# Tuning a nanobody against a phage antirepressor KilAC domain

The target is a phage antirepressor KilAC domain-containing protein from Ruminococcus.

Target sequence, possibly a single domain of the protein: MVLQSAGLMPITTIAKDYGKSAKWLNKWLHEHGIQYKLGKVWLLYQKYADRGYVKSKTFTVLDENGDSIAKPNTQWTQRGRMFIYEQLKKEGILPLIEQDDS

Starting nanobody, numbered sequentially along the chain: QVQLQESGGGLVQAGGSLRLSCAASGSIDSIFYTGWYRQAPGKQRELLASIPSSGRTNYADSVKDRFTISRDNAKNTVYLQINSLKPEDTAVYYCNSRILDRRGEPEDYWGQGTQVTVSS

Predicted starting complex, target first:
């Protein structure tokens, strides 16, 4: 279990458990009908969206004029991390720590 | 309404081959992936192979040298070629597909299964 800001973590942290990139894991979730891309943001399909798997966080960046603007950032809960584990396990994809040939 | 139908099972002697088909019909917007499973009596259902929309196939280690999954998008049909069959391959073979229906939500569908029996 990893605790970040009350148990939230970016998809990158989850993907590293499997020796994979965030790009790989987001693509895998997309190909399996769990999430879709709207613009530059990944959103869960409705059947998963109300299950407590993700929370949207806003962070502040500066635009080209030096003005503060807010950007959304999707964070995964512990419940969402376990959901991802169960989905990957169905296809035999396990975290590195669970692989016997390490 | 979406339906999956397996076919191509039967009785075959050891060393033989079969081609299983999983045909999807109904109101289909898109198919995310299709997987082939099998279940022998008293055993857990096991994933054998899958093919996502990207076409990058995945195989269980136990069958990767003998089974081939392929897809015909024009027919909404996924095939599993099963070669060098052994008595331990005897099972009911099922397809499963996650499909985006006309309501815009993904749903999992299962066929009723097709029996494969391999005689020694």
């Amino acid at each position: 279990m990893v605790l970040q800001s009350a148990g939230l973590m970016p998809i990158t942290t989850i993907a590293k458990d499997y020796g994979k990139s965030a790009k790989w894991l987001n693509k895998w979730l997309h190909e399996h009908g769990i999430q879709y891309k709207l613009g530059k943001v990944w959103l869960l399909y409705q059947k998963y969206a109300d299950r407590g798997y993700v929370k949207s966080k806003t962070f502040t960046v500066l635009d080209e004029n030096g003005d503060s603007i807010a950007k959304p950032n999707t964070q995964w809960t512990q419940r969402g991390r376990m959901f991802i584990y169960e989905q990957l396990k169905k296809e035999g994809i396990l975290p590195l720590i669970e692989q016997d040939d390490s | 309404q979406v339906q999956l139908q397996e076919s191509g099972g039967g009785l075959v002697q050891a060393g033989g081959s079969l081609r299983l088909s999983c045909a999807a019909s109904g109101s289909i917007d898109s198919i995310f992936y299709t997987g082939w499973y099998r279940q022998a009596p008293g055993k857990q259902r096991e994933l054998l192979a899958s093919i996502p929309s990207s076409g990058r196939t995945n195989y269980a280690d136990s069958v990767k040298d003998r089974f081939t999954i392929s897809r015909d998008n024009a027919k909404n049909t996924v095939y599993l070629q099963i070669n060098s069959l052994k008595p331990e391959d005897t099972a009911v073979y099922y397809c499963n597909s996650r499909i985006l229906d006309r309501r815009g939500e993904p749903e999992d569908y299962w066929g009723q299964g097709t029996q494969v029996t391999v005689s020694s």

All structures and binding effects described here are predicted by computation, not measured.

## 1. Tyr33Ala

Tyr33Ala is a poorer predicted binder than the starting nanobody, which remains the working design. Tyr33, in the binder's CDR1, rests against His32 on a target helix. Alanine removes the ring, and the model can no longer place the binder with confidence. The likely cost is the broad, flat surface that the ring offers the histidine.

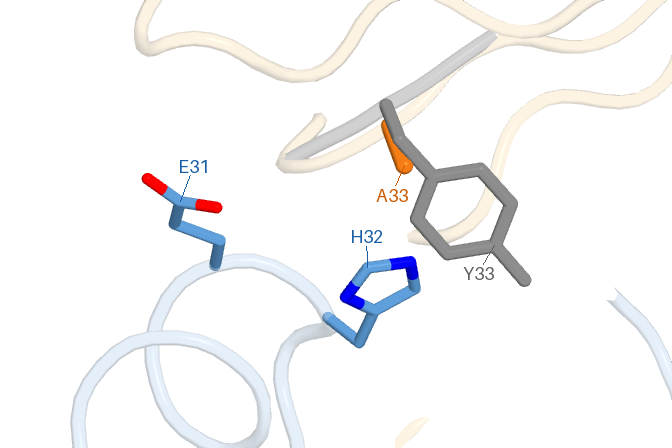
Tyr33Ala, laid onto the earlier design's pose near target Glu31 and His32, with the old side chain in gray, the new one in orange and target residues in blue. These views use one predicted model apiece and draw its polar contacts as dashes; only those that persist from model to model count as bonds in the text.

## 2. Glu105Thr

The calculation disfavors Glu105Thr, and the change is dropped. In CDR3, the binder's Glu105 lies against target Gln46 and hydrogen-bonds to the loop backbone at Gln46 and Lys47. The threonine mutant has no reliable docked position. A carboxylate is a good partner for backbone NH groups, and a short, neutral side chain probably cannot reach or hold them as well.

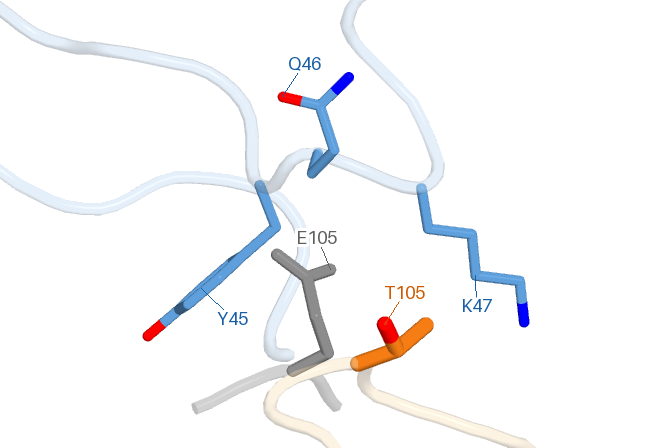
Glu105Thr beside target Tyr45, Gln46 and Lys47.

## 3. Arg98Lys

Arg98Lys ranks about the same as the working design, so arginine stays. This CDR3 residue hydrogen-bonds to the backbone of target His32 and to target Tyr48, and touches target Gly33. Lysine keeps the hydrogen bonds and loses the Gly33 contact, while binder Glu105 picks up target Tyr45. Either long hydrogen-bond donor appears adequate here.

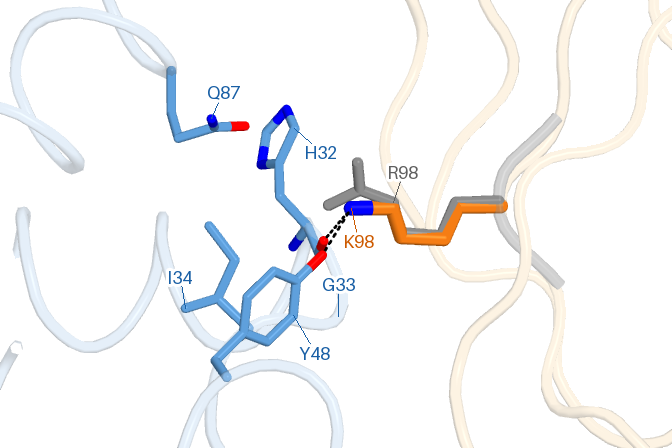
Arg98Lys among target His32, Gly33, Ile34, Tyr48 and Gln87.

## 4. Phe32Asn

With Phe32Asn, the binder is far less likely to bind, by the model, and phenylalanine is retained. Phe32 in CDR1 nestles against target Glu31, His32, Gly33 and Tyr45, spanning a helix end and the nearby loops. With asparagine, the placement of the binder becomes uncertain. A small polar amide is presumably a poor substitute for a ring that covers this whole patch.

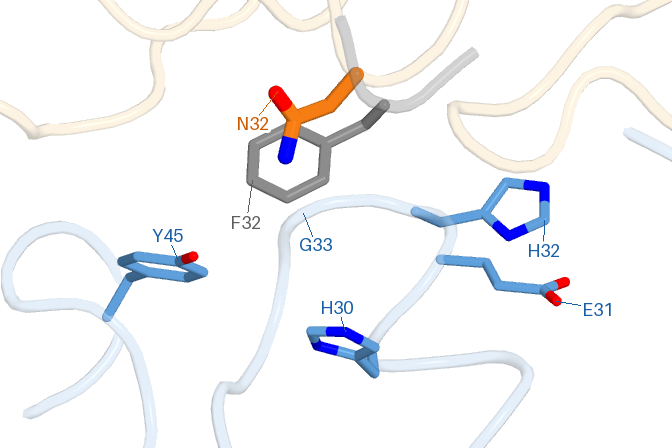
Phe32Asn near target His30, Glu31, His32, Gly33 and Tyr45.

## 5. Glu105Leu

Glu105Leu ranks worse and is set aside. The binder's glutamate bonds to the backbone of target Gln46 and Lys47, whereas the leucine mutant yields no trustworthy complex. Leucine has comparable bulk but its side chain cannot form hydrogen bonds, which suggests that filling the space is not enough.

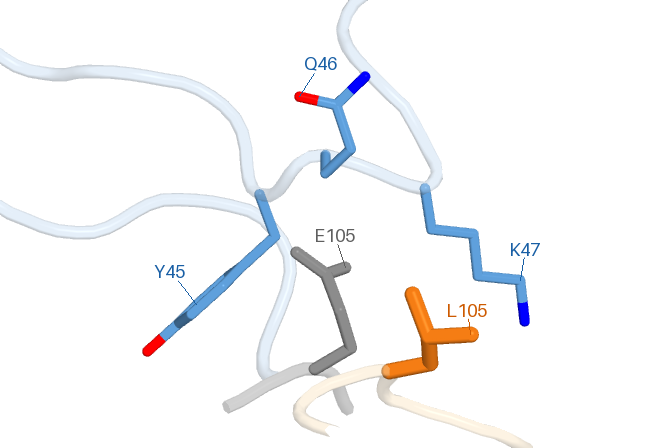
Glu105Leu next to target Tyr45, Gln46 and Lys47.

## 6. Tyr33Phe

Tyr33Phe is neither favored nor disfavored by the calculation, and the working design keeps tyrosine. Phenylalanine leans on target His32 just as tyrosine does. Taken with the alanine mutant, this implies that the ring does the work at binder position 33 and the hydroxyl is dispensable.

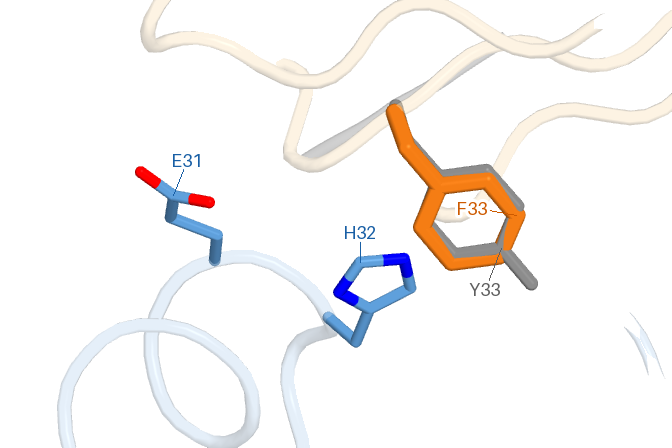
Tyr33Phe alongside target Glu31 and His32.

## 7. Pro52Val

Pro52Val is a better predicted binder and becomes the working design. Proline at this CDR2 position touches target Glu31, and valine reaches His32 as well. Elsewhere, binder Asn58 meets target Glu91 and binder Asp108 forms a salt bridge with target Lys47, while binder Phe32 loses contact with Glu31. The branched valine may fit the helix surface more closely, or removing proline may let the loop settle differently.

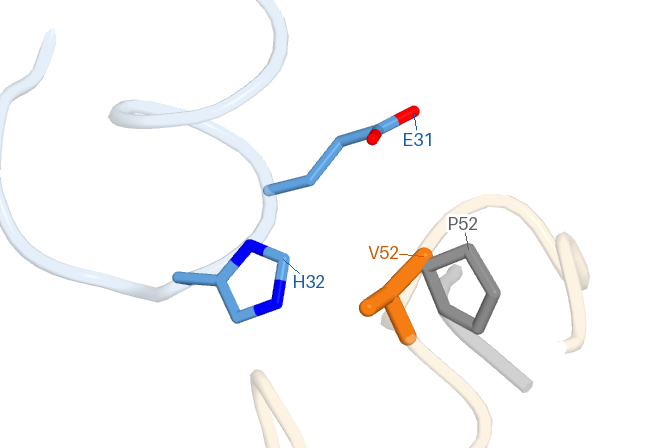
Pro52Val near target Glu31 and His32.

## 8. Ser50Asn

The calculation favors Ser50Asn, which joins Val52 in the working design. Both serine and asparagine at this CDR2 position hydrogen-bond to Glu91, on another target helix. The longer amide may meet that carboxylate at a better distance or angle, though the contacts do not establish this. Binder Phe32 regains target Glu31, and binder Glu105 gains target Tyr45. The Val52 contact with target His32 and the Asp108 salt bridge both disappear, so neither seems essential.

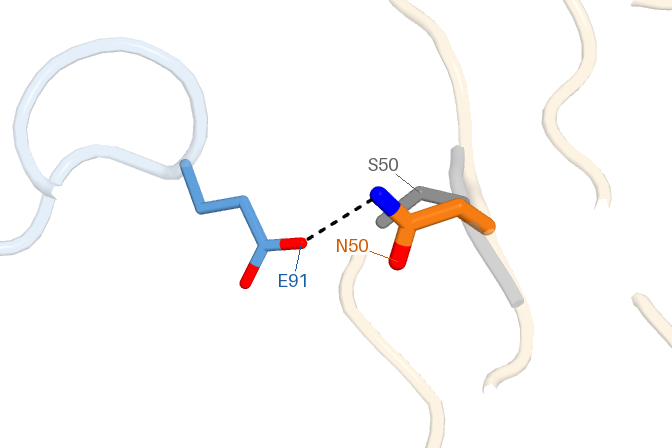
Ser50Asn facing target Glu91.

## 9. Glu105Arg

Glu105Arg ranks far worse than the working design and is discarded. The binder's glutamate lies against target Tyr45 and Gln46 and bonds to the backbone of Gln46 and Lys47, but arginine makes no lasting contact. Binder Leu100 also loses Tyr45, and binder Arg98 trades the like charge of target Lys47 for that of Lys90. A salt bridge from binder Glu107 to Lys47 does not compensate. Replacing a hydrogen-bond acceptor with a positively charged donor probably loosens CDR3's hold on this loop.

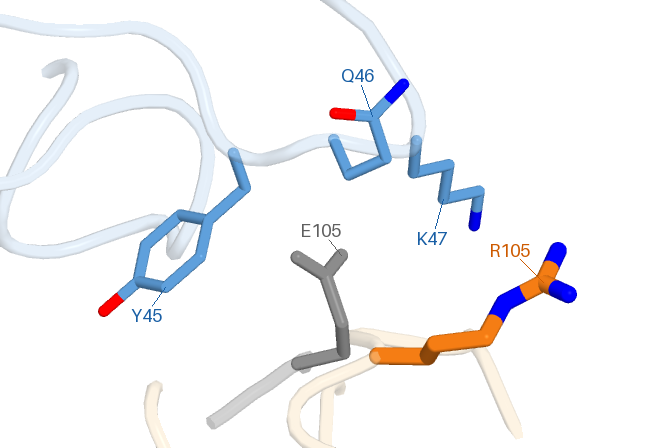
Glu105Arg beside target Tyr45, Gln46 and Lys47.

## 10. Phe32Trp

Phe32Trp is a much poorer predicted binder, so the working design is unchanged. Where the binder's phenylalanine fits against target Glu31, His32, Gly33 and Tyr45, tryptophan leaves the model unsure how the proteins meet. Aromatic character alone is evidently insufficient, and the larger ring system may not fit.

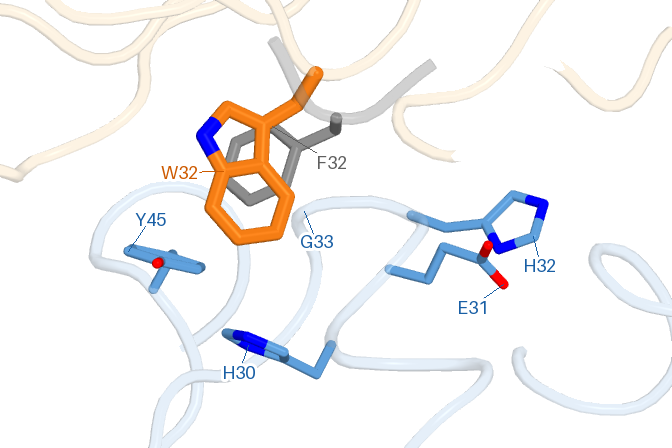
Phe32Trp near target His30, Glu31, His32, Gly33 and Tyr45.

## 11. Gly104Ser

Gly104Ser makes binding less likely, by the model, and glycine stays. Either residue at this CDR3 position only grazes target Tyr45, but in the mutant binder Leu100 loses its contact with that tyrosine. The effect is probably indirect: glycine permits backbone angles that are costly for serine, and these may help the loop position Leu100.

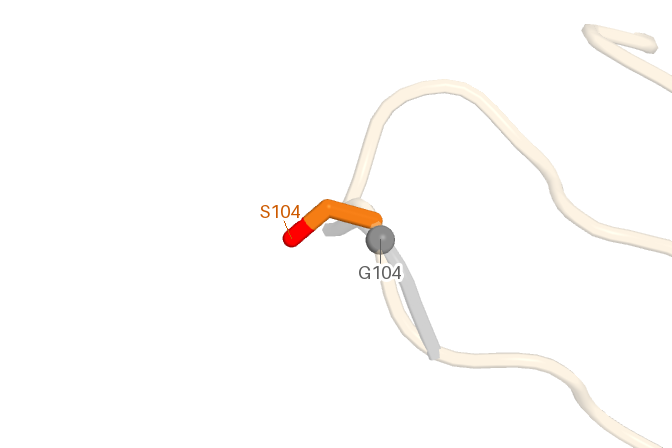
Gly104Ser, with no target residue close enough to be drawn.

## 12. Phe32Thr

The calculation strongly disfavors Phe32Thr, which is not adopted. Threonine keeps the binder's contact with target Gly33 but gives up Glu31, His32 and Tyr45, and binder Glu105 loses Tyr45 too. Binder Val52 reaches His32 and binder Ser53 hydrogen-bonds to the Glu31 backbone, yet these gains apparently cannot replace the surface covered by the ring.

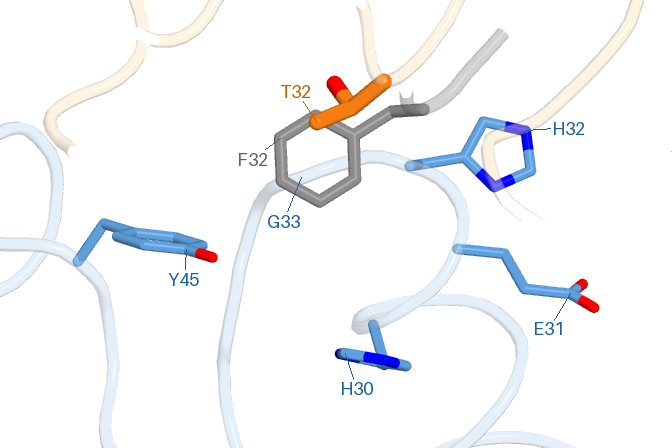
Phe32Thr near target His30, Glu31, His32, Gly33 and Tyr45.

## 13. Glu105Leu

Glu105Leu, now made on the design carrying Asn50 and Val52, ranks far worse and is again dropped. Leucine holds none of the glutamate's contacts with target Tyr45, Gln46 and Lys47 steadily. Binder Leu100 slips off Tyr45, and binder Phe32 off target Glu31. Binder Arg98 moves away from the like charge of Lys47, but any relief is outweighed. Like threonine and arginine, leucine lacks the carboxylate that seems to fasten CDR3 to the target backbone.

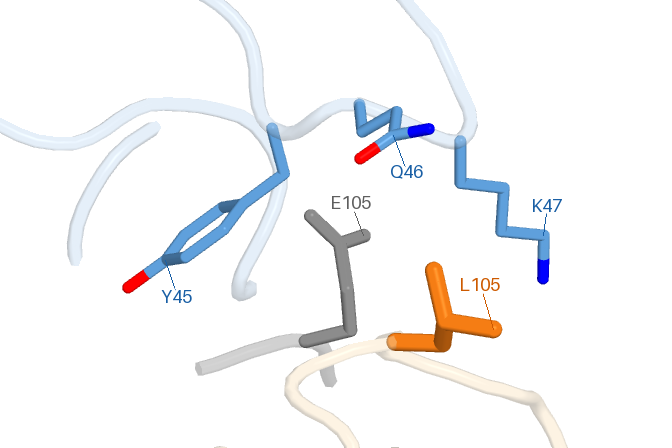
Glu105Leu next to target Tyr45, Gln46 and Lys47.

## 14. Pro106Trp

With Pro106Trp the nanobody is a far poorer predicted binder, and proline is kept. In the working design this CDR3 proline touches target Tyr45. Tryptophan spreads over target Gly33, Tyr45, Lys47 and Tyr48 and hydrogen-bonds to the Gly33 backbone, while binder Val52 and Ser54 add contacts with the target helix. However, binder Phe32 loses target Glu31 and His32, and binder Arg98 shifts from near target Lys47 toward Lys90. The bulky ring may displace Phe32, and the loop may miss proline's rigidity. More contacts at the changed residue need not mean a better interface.

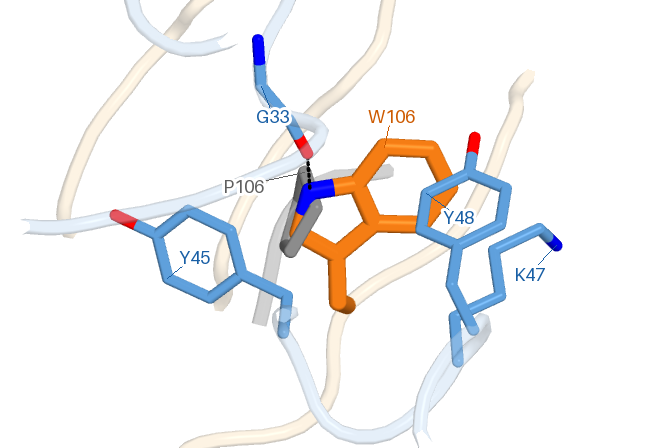
Pro106Trp among target Gly33, Tyr45, Lys47 and Tyr48.

## 15. Tyr33Asp

Tyr33Asp is far less likely to bind, by the model, and goes no further. The binder's ring against target His32 is gone, and no dependable binding arrangement emerges. Aspartate also puts a negative charge near target Glu31, which may explain why the drop is steeper than with alanine.

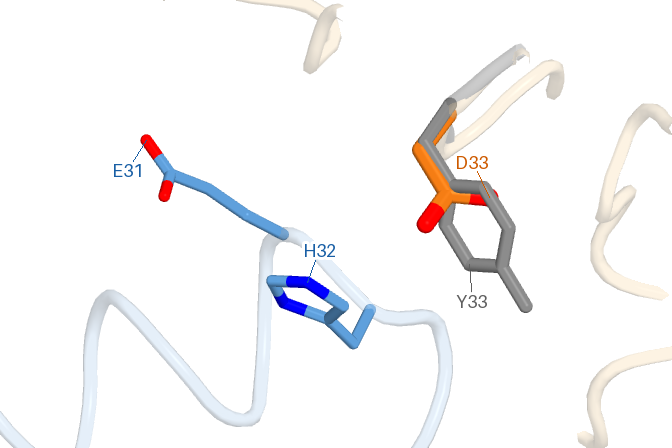
Tyr33Asp, laid onto the earlier design's pose near target Glu31 and His32.

## 16. Asn58Phe

Asn58Phe ranks better and enters the working design alongside Asn50 and Val52. Both the old and new CDR2 side chains lie against target Glu91, and no contact changes elsewhere, so the contacts alone do not explain the gain. Possibly the ring covers the nonpolar stem of the glutamate more fully while binder Asn50 bonds to its tip.

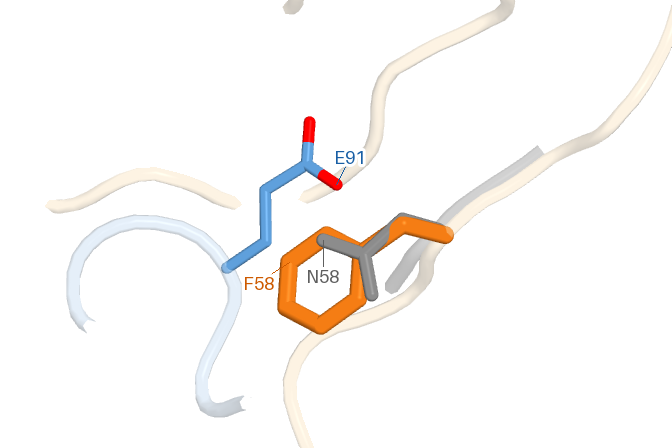
Asn58Phe against target Glu91.

## 17. Tyr33Trp

Tyr33Trp is disfavored by the calculation, and tyrosine remains. Tryptophan still meets target His32, and binder Arg98 gains target Gly33. But binder Val52 loses target Glu31, Glu105 loses its hydrogen bond to the target's Lys47 backbone, and Pro106 loses its contact with that lysine. The larger ring seems to nudge its neighbors out of place.

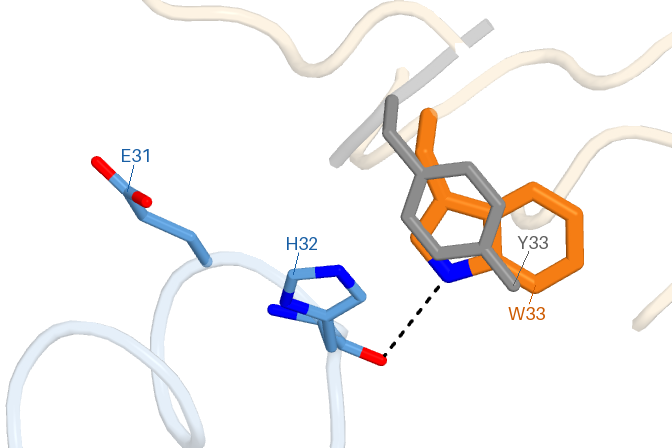
Tyr33Trp alongside target Glu31 and His32.

## 18. Phe32Lys

Phe32Lys is a poorer predicted binder and is left out. Lysine touches only target Gly33, giving up Glu31, His32 and Tyr45. Binder Leu47 gains target Glu91, binder Arg98 gains Gly33, and binder Asp108 forms a salt bridge with target Lys47. These may soften the loss, but a flexible chain does not appear to reproduce the ring's fit.

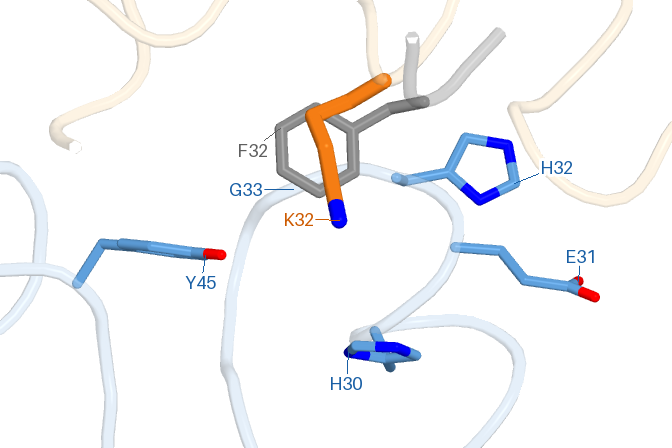
Phe32Lys near target His30, Glu31, His32, Gly33 and Tyr45.

## The final design

The best design overall is Ser50Asn + Pro52Val + Asn58Phe, with all its changes in CDR2. It is a far better predicted binder than the starting nanobody, although confidence in the modelled interface is only moderate.

Final sequence: QVQLQESGGGLVQAGGSLRLSCAASGSIDSIFYTGWYRQAPGKQRELLANIVSSGRTFYADSVKDRFTISRDNAKNTVYLQINSLKPEDTAVYYCNSRILDRRGEPEDYWGQGTQVTVSS

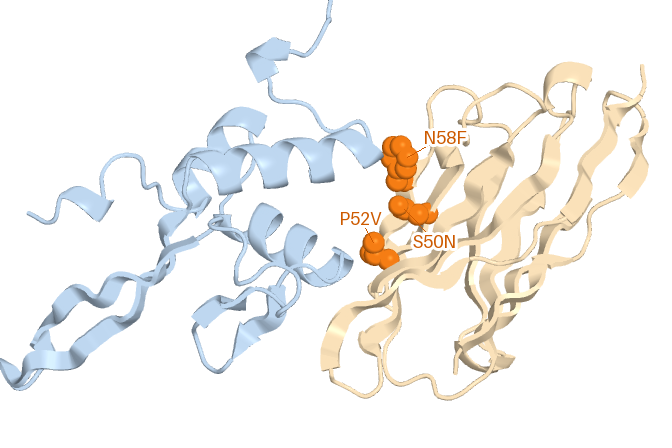
The final complex, with the target in pale blue, the binder in pale orange and the side chains that differ from the start as orange spheres.

## What this target wants from a binder

Against target Glu31, His32, Gly33 and Tyr45, the predictions favor phenylalanine at binder position 32, over smaller, larger or charged alternatives. Beside target His32, position 33 needs a ring of similar size, either tyrosine or phenylalanine.

Along the target's Tyr45 to Tyr48 loop, they favor glutamate at binder position 105 to bond to the backbone, with Gly104 and Pro106 probably shaping CDR3 and Leu100 resting on Tyr45. Position 98 accepts arginine or lysine as a donor to the target's His32 backbone and Tyr48.

In CDR2, the predictions favor valine at 52 against target Glu31, and asparagine at 50 and phenylalanine at 58 against target Glu91. Binder Ser54 and Arg56 supply a hydrogen bond and a salt bridge to Glu31, though neither is varied here.

By the model, a designer should avoid tryptophan at binder positions 32, 33 and 106, removal of either CDR1 ring, serine at 104, and loss of the carboxylate at 105.